Designing a minibinder for a Shewanella algae DUF6624 protein

Target, the DUF6624 domain-containing protein (possibly just one domain of it): MGQAPKELLDKLAATDHENTQKLKSMLNKRNWFAKSEIGEDGIDAAFLIIQHSPDIEFQEKMLPLLKQSFLNGDGITGQKVALLADRVHLSKGQKQIYGTQADVISGNVIFKPILDAETVDKRRAEMKLPPLDFYKKLLEEMYGIKDHPEIDLN

Starting binder, 64 residues: MRFSIKELFELVKELLKIVVALENSAEDKEENQKIIEFYKKLAERLQDFIIDQATKEYFKKKNE

The two are predicted to dock like this:
């Protein structure tokens, strides 16, 4: 039990690093991919490499390009951009922009600090995210804290 | 066969139960921390996928 997860964790980290280097090579001074170039599945795969990359500076550099791709309707969802943006901000000791990151503490969903929390739902709407209260309910369902039968995802 | 979003929720819950059990264990804490890290990372990646799919479904139903 104790050695297999450690080996998998090490292999995962090596894979994330290797994929980061391959993606950087594929980008080769271009900004980002168009959906017409690599398809929606290709866009999703390239984004996952960025999302899982250990290279925070690379993630931060790519954020404005990914946001523009979302705004252009070119394969990236607002949820993907918002999640990456919040994680990059938190990794730098900054407050999150969209409220995508939360802790579960003693049976409660507690959002990590949110920049200008009173306007977060406006920023979420600009990225085509549900309101924060819906997201909190989704997390409560996922963690088995509270059932929300009004959330029908089947 | 595809997994439903509810089935993926159950998988995340099971992964997090493993994390809680390890956190409460009296066994080797250093080894447990590495195992906890692995299961937390796996759960996080699955959660990211679920939330993206749930967001798509939210707006699909709102537009219907």
């Amino acid at each position: 039990m104790g050695q297999a997860p450690k080996e998998l964790l090490d292999k995962l980290a090596a894979t994330d690093h290797e994929n980061t280097q391959k993606l950087k090579s594929m980008l080769n001074k271009r900004n980002w991919f168009a959906k017409s170039e690599i398809g929606e599945d290709g866009i999703d795969a390239a984004f996952l490499i960025i999302q899982h990359s250990p290279d925070i500076e690379f993630q931060e550099k790519m954020l404005p390009l990914l946001k523009q791709s979302f705004l252009n309707g070119d394969g990236i969802t607002g949820q993907k951009v918002a999640l990456l943006a919040d994680r990059v901000h938190l990794s730098k000791g900054q407050k999150q922009i969209y409220g995508t990151q939360a802790d579960v503490i003693s049976g409660n969903v507690i959002f990590k600090p949110i920049l200008d929390a009173e306007t977060v739902d406006k920023r979420r709407a600009e990225m085509k995210l549900p309101p924060l209260d819906f997201y909190k309910k989704l997390l409560e369902e996922m963690y088995g804290i509270k059932d929300h039968p009004e959330i029908d995802l089947n | 066969m595809r997994f439903s979003i509810k089935e993926l929720f159950e998988l995340v819950k099971e992964l997090l139960k493993i994390v809680v059990a390890l956190e409460n264990s009296a066994e080797d804490k250093e080894e447990n921390q590495k195992i906890i890290e692995f299961y937390k990372k796996l759960a996080e990646r699955l959660q990211d996928f679920i939330i993206d799919q749930a967001t798509k479904e939210y707006f699909k139903k709102k537009n219907e």

The target site includes a helical stretch from Pro5 to Asp16, polar residues such as Gln51, Lys80 and Arg87, a largely hydrophobic patch from Phe134 to Tyr143, and the tail around Leu153. The binder meets it with two helices. All structures and binding effects here are computed, and none has been measured. Each trial modifies the best design so far and is compared with it. Replacements always refer to binder residues.

1. Problem: What follows from Ala54 to Phe and Glu57 to Gln, both in helix 2? Solution: The pair is expected to enhance affinity and is carried forward. Ala54 touched only target Leu138, whereas the phenyl ring also reaches Phe134, Ile151 and Leu153. Gln57 makes no steady contact, so filling this hydrophobic space is the likelier cause, though neither replacement is isolated.

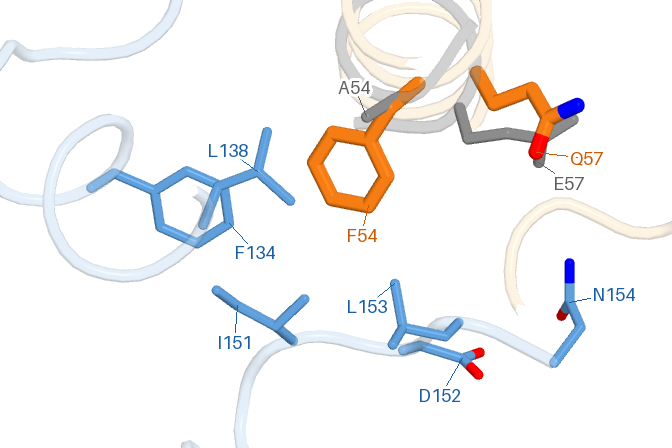
Ala54 to Phe and Glu57 to Gln near target Phe134, Leu138, Ile151 and Leu153, with old side chains gray, new ones orange and target residues blue. Here and below, any dashes link polar atoms that lie close in one sampled model; some don't hold up in repeat predictions, and the text doesn't count them.

2. Problem: How do Phe9 to Leu, Ile51 to Thr, Phe54 to Met and Tyr58 to Leu fare? Solution: Predicted binding is essentially unchanged, and the set is dropped. Leu9 and Met54 touch less of the target than the rings did. Thr51 hydrogen-bonds to target Gln79 and Leu58 trades target Pro130 for Leu138, which may compensate.

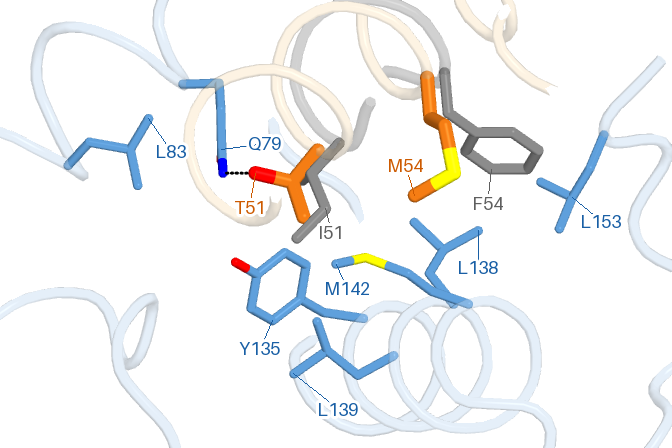
Ile51 to Thr and Phe54 to Met near target Gln79, Tyr135, Leu138 and Leu153.

3. Problem: What is the effect of Lys6 to Trp, Val12 to Met, Ile51 to Leu and Asp52 to His? Solution: Together they are predicted to weaken binding and are discarded. His52 hydrogen-bonds to target Asp44 and Lys80 but gives up the aspartate's salt bridge with Lys80, while Trp6 loses target Leu153. These losses may outweigh the wider hydrophobic reach of Met12 and Leu51.

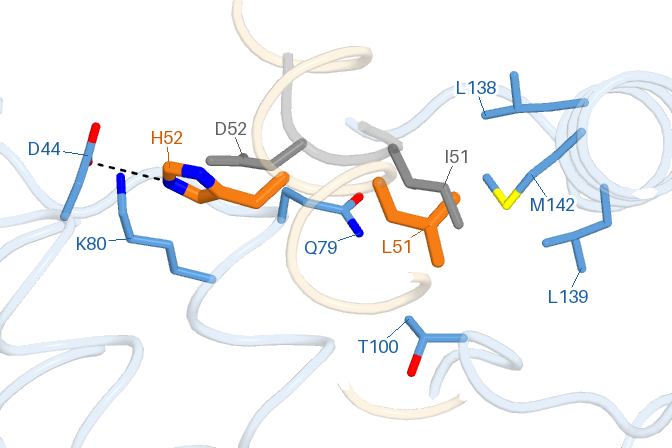
Ile51 to Leu and Asp52 to His near target Asp44, Lys80, Leu138 and Met142.

4. Problem: What happens with Lys6 to Leu, Glu37 to Arg, Arg45 to Lys and Gln47 to Ile? Solution: The set is expected to reduce affinity sharply and is dropped; its placement on the target is too uncertain to describe new contacts. Arg45 had paired with target Asp16, and Gln47 had hydrogen-bonded to target Tyr143. Lysine keeps the charge, but isoleucine's side chain cannot form that hydrogen bond, which may contribute.

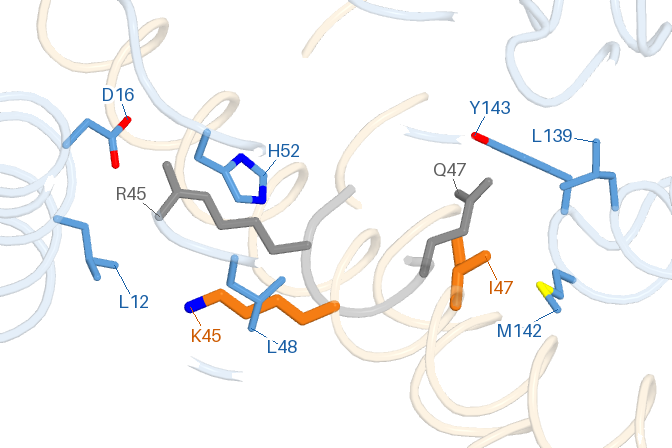
Arg45 to Lys and Gln47 to Ile near target Asp16, His52 and Tyr143.

5. Problem: What comes of Lys6 to Met, Glu37 to Ile, Gln47 to Phe and Ile51 to Asp? Solution: These are predicted to weaken binding greatly, with no reliable binding arrangement, and are not kept. Gln47's polar group is again removed, and Asp51 puts a charge where isoleucine lay against target Tyr135 and Met142. Either could be costly, but no single cause is established.

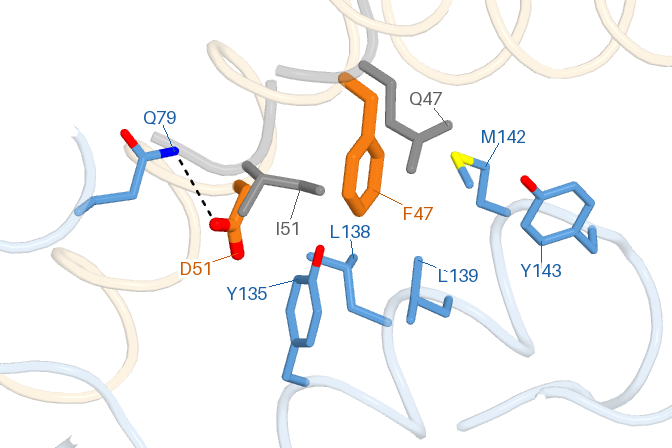
Ile51 to Asp and Gln47 to Phe near target Tyr135, Met142 and Tyr143.

6. Problem: What does Ile51 to Ala, in helix 2, do alone? Solution: Expected affinity stays about level, and isoleucine remains. Alanine keeps target Tyr135 but loses Gln79 and Met142, suggesting that bulk here contributes little.

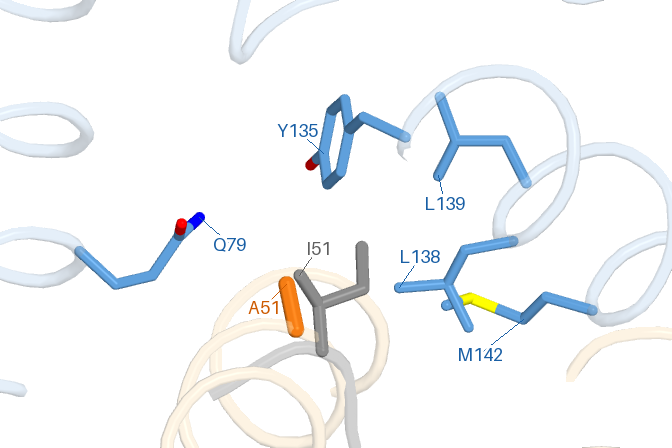
Ile51 to Ala near target Gln79, Tyr135 and Met142.

7. Problem: How do Glu44 to Arg and Arg45 to Ser, neighbors in helix 2, affect the design? Solution: They are expected to reduce affinity and are discarded. Position 44 exchanges a salt bridge with target Arg87 for a like-charge encounter. Ser45 loses target Leu12 and the salt bridge to Asp16. Binder Lys41 now pairs with that aspartate, apparently without making up the difference.

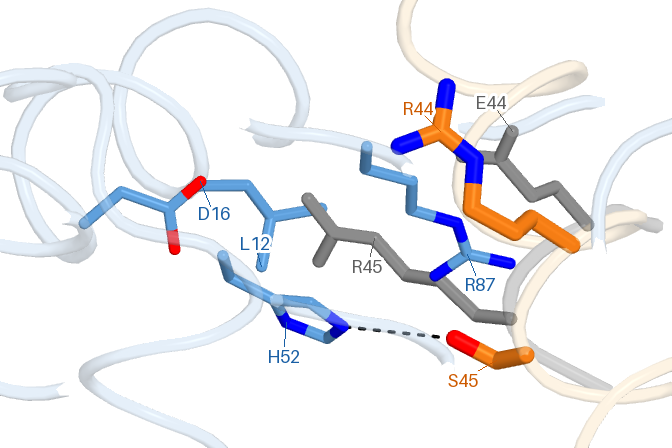
Arg45 to Ser and Glu44 to Arg near target Asp16, His52 and Arg87.

8. Problem: What results from Val12 to Phe in helix 1? Solution: This replacement is predicted to strengthen binding greatly and is carried forward. Valine reached only target Met142, while phenylalanine lies against both Met142 and Tyr143. A broad ring probably suits the flexible methionine and its aromatic neighbor. Binder Gln47 and Ile50 also gain contact with this patch.

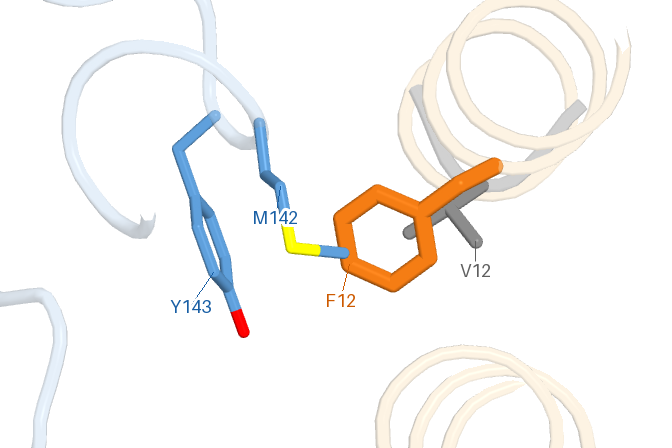
Val12 to Phe near target Met142 and Tyr143.

9. Problem: What follows from Ile5 to Met, Phe12 to Pro, Leu16 to Gly and Phe38 to Tyr? Solution: A large reduction in affinity is expected, so the set is dropped. Pro12 still touches target Met142 and Tyr143, but Gly16 loses Tyr143. Proline and glycine both tend to destabilize helices, and damage to helix 1 plausibly outweighs Met5's closer contact with target Leu153 and Tyr38's added contact with target Leu12.

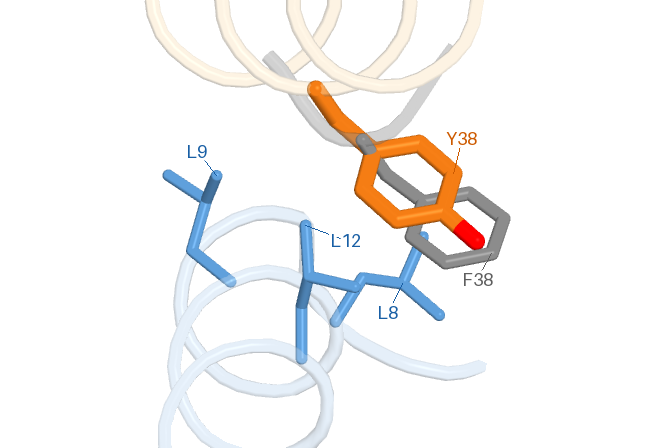
Phe38 to Tyr near target Leu8, Leu9 and Leu12.

10. Problem: How does Glu31 to Tyr, early in helix 2, fare? Solution: Binding is predicted to remain similar, and glutamate stays. Tyrosine rests on target Gly2 and Pro5, which glutamate only grazed, but extra contact at this edge seems to add little.

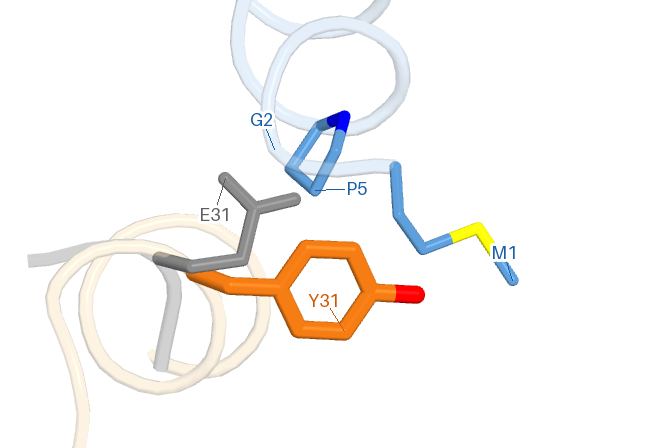
Glu31 to Tyr near target Met1, Gly2 and Pro5.

11. Problem: What is the effect of Phe9 to Ile, Lys34 to Asp, Ile35 to Ala and Phe38 to Tyr? Solution: The combination is expected to enhance affinity and becomes the best design so far. Asp34 shifts from target Leu9 to Pro5 and Lys6, where negative charge may suit the lysine. Ile9 keeps target Met142 and Leu153 but loses Leu138 and Glu141, while Ala35 and Tyr38 retain their predecessors' partners. The contacts do not clearly explain the gain.

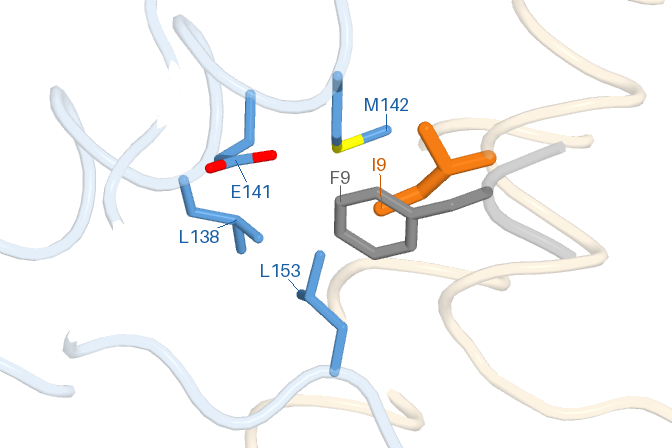
Phe9 to Ile near target Leu138, Glu141, Met142 and Leu153.

12. Problem: What happens with Ser4 to Thr, in the opening loop, and Thr55 to Ala, in helix 2? Solution: No appreciable change in affinity is predicted, and neither is kept. Thr4 meets target Asn154, while Ala55 keeps target Gln79 and trades Leu129 for Pro130. Both positions appear to tolerate these modest changes in size.

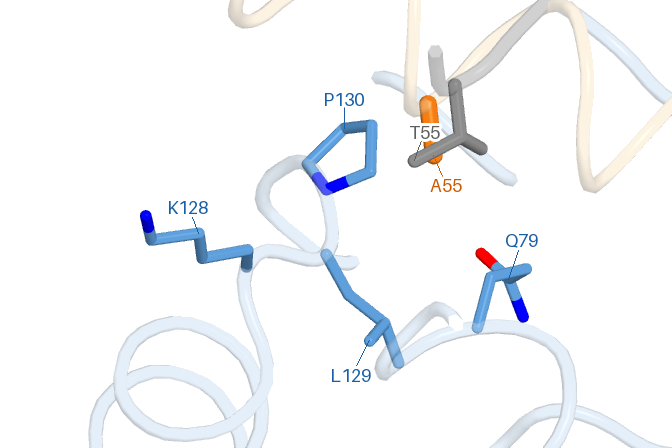
Thr55 to Ala near target Gln79, Leu129 and Pro130.

13. Problem: What does Ser4 to Thr do by itself? Solution: Expected affinity again holds steady, so serine stays. Serine only brushed target Leu153; threonine touches Asn154, and binder Ile5 gains a backbone hydrogen bond to Leu153. Binder Lys61 loses its bond to the Asn154 backbone, perhaps offsetting this.

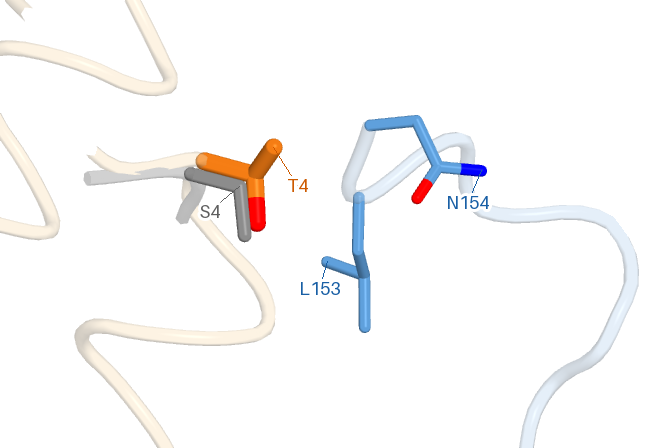
Ser4 to Thr near target Leu153 and Asn154.

14. Problem: What comes of Ile5 to Val, Lys13 to Tyr, Asp34 to Tyr and Asp48 to Leu? Solution: They are predicted to weaken binding severely and are discarded. Leu48 still touches target Leu83 and gains a backbone hydrogen bond to Gln79, but forfeits the hydrogen bond to Gln51 and the salt bridge with Arg87. Leaving those polar groups unpartnered is a plausible cost. Tyr34 also moves from target Pro5 and Lys6 to Leu8, so the blame may be shared.

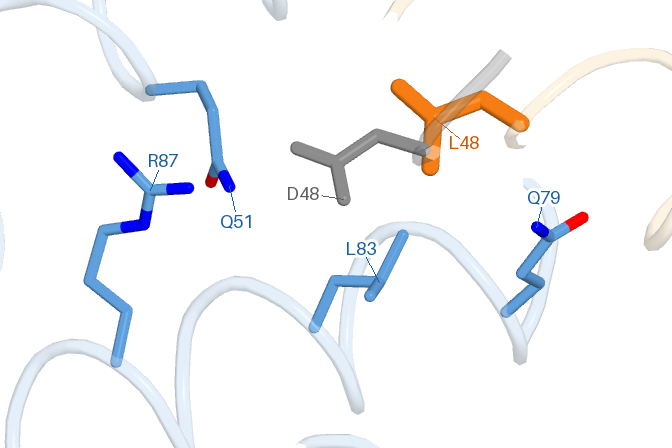
Asp48 to Leu near target Gln51, Gln79, Leu83 and Arg87.

15. Problem: How do Arg45 to Pro and Phe54 to Met, both in helix 2, fare? Solution: The pair is expected to reduce affinity and is dropped. Pro45 loses target Leu12, Asp16 and His52 and may kink the helix. Met54 loses target Phe134 and Ile151, but it was tolerated in the trial 2 combination, making proline the stronger suspect.

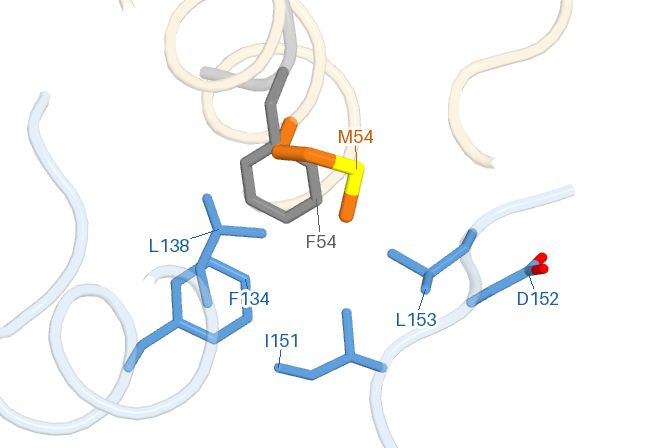
Phe54 to Met near target Phe134, Leu138, Ile151 and Leu153.

16. Problem: What does Ile51 to Ala do in the current design? Solution: Predicted binding barely moves, and isoleucine is retained. Alanine loses target Met142 and only skims Gln79, Tyr135 and Leu138, again suggesting that a large side chain is optional here.

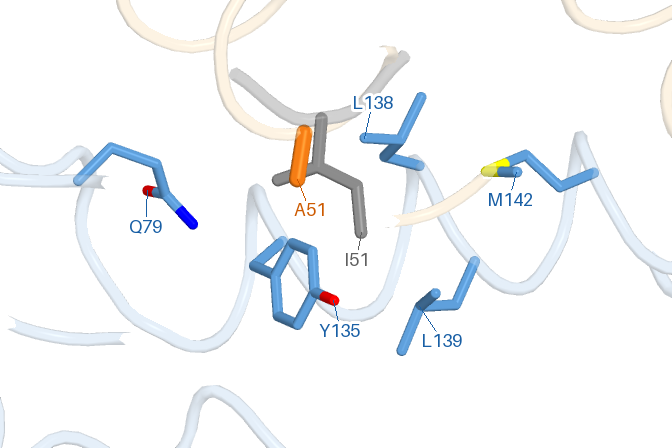
Ile51 to Ala near target Gln79, Tyr135, Leu138 and Met142.

17. Problem: What results from Lys6 to Arg in helix 1? Solution: Affinity is expected to be much the same, so lysine stays. Arginine adds some packing against target Leu153, but both residues hydrogen-bond to it backbone to backbone, which may explain the indifference.

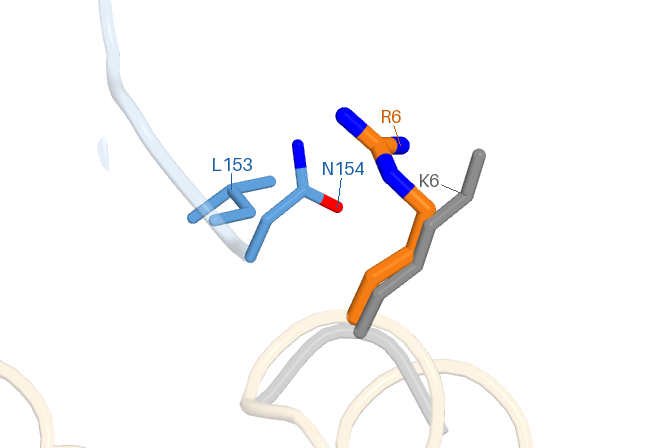
Lys6 to Arg near target Leu153 and Asn154.

The best design overall comes from trial 11 and includes the replacements from trials 1 and 8. It is predicted to bind far more strongly than the starting binder, with a confidently modelled interface.

Final binder: MRFSIKELIELFKELLKIVVALENSAEDKEENQDAIEYYKKLAERLQDFIIDQFTKQYFKKKNE

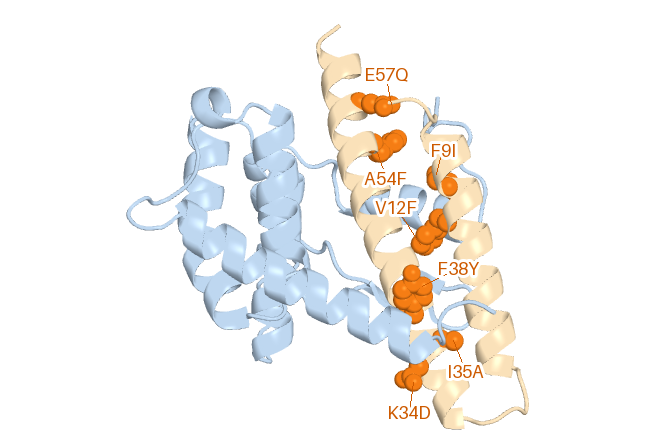
The final complex, with the target pale blue, the binder pale orange and side chains that differ from the start as orange spheres.

The predictions favor a binder that covers the target's hydrophobic patch with aromatic rings. The clearest case is binder Phe12 against target Met142 and Tyr143. Binder Phe54, among target Phe134, Leu138, Ile151 and Leu153, has less direct support. Extra bulk at binder positions 31 and 51 appears to offer little.

They also favor keeping complementary polar partners: acidic binder residues at 44 and 48 for target Arg87, another at 52 for target Lys80, arginine at 45 for target Asp16, and glutamine at 47 for target Tyr143. These were altered only in combinations, so their individual worth is inferred. On the same evidence, avoid positive charge facing target Arg87, hydrophobic replacements for these polar partners, negative charge at binder position 51, and proline or glycine within the binding helices.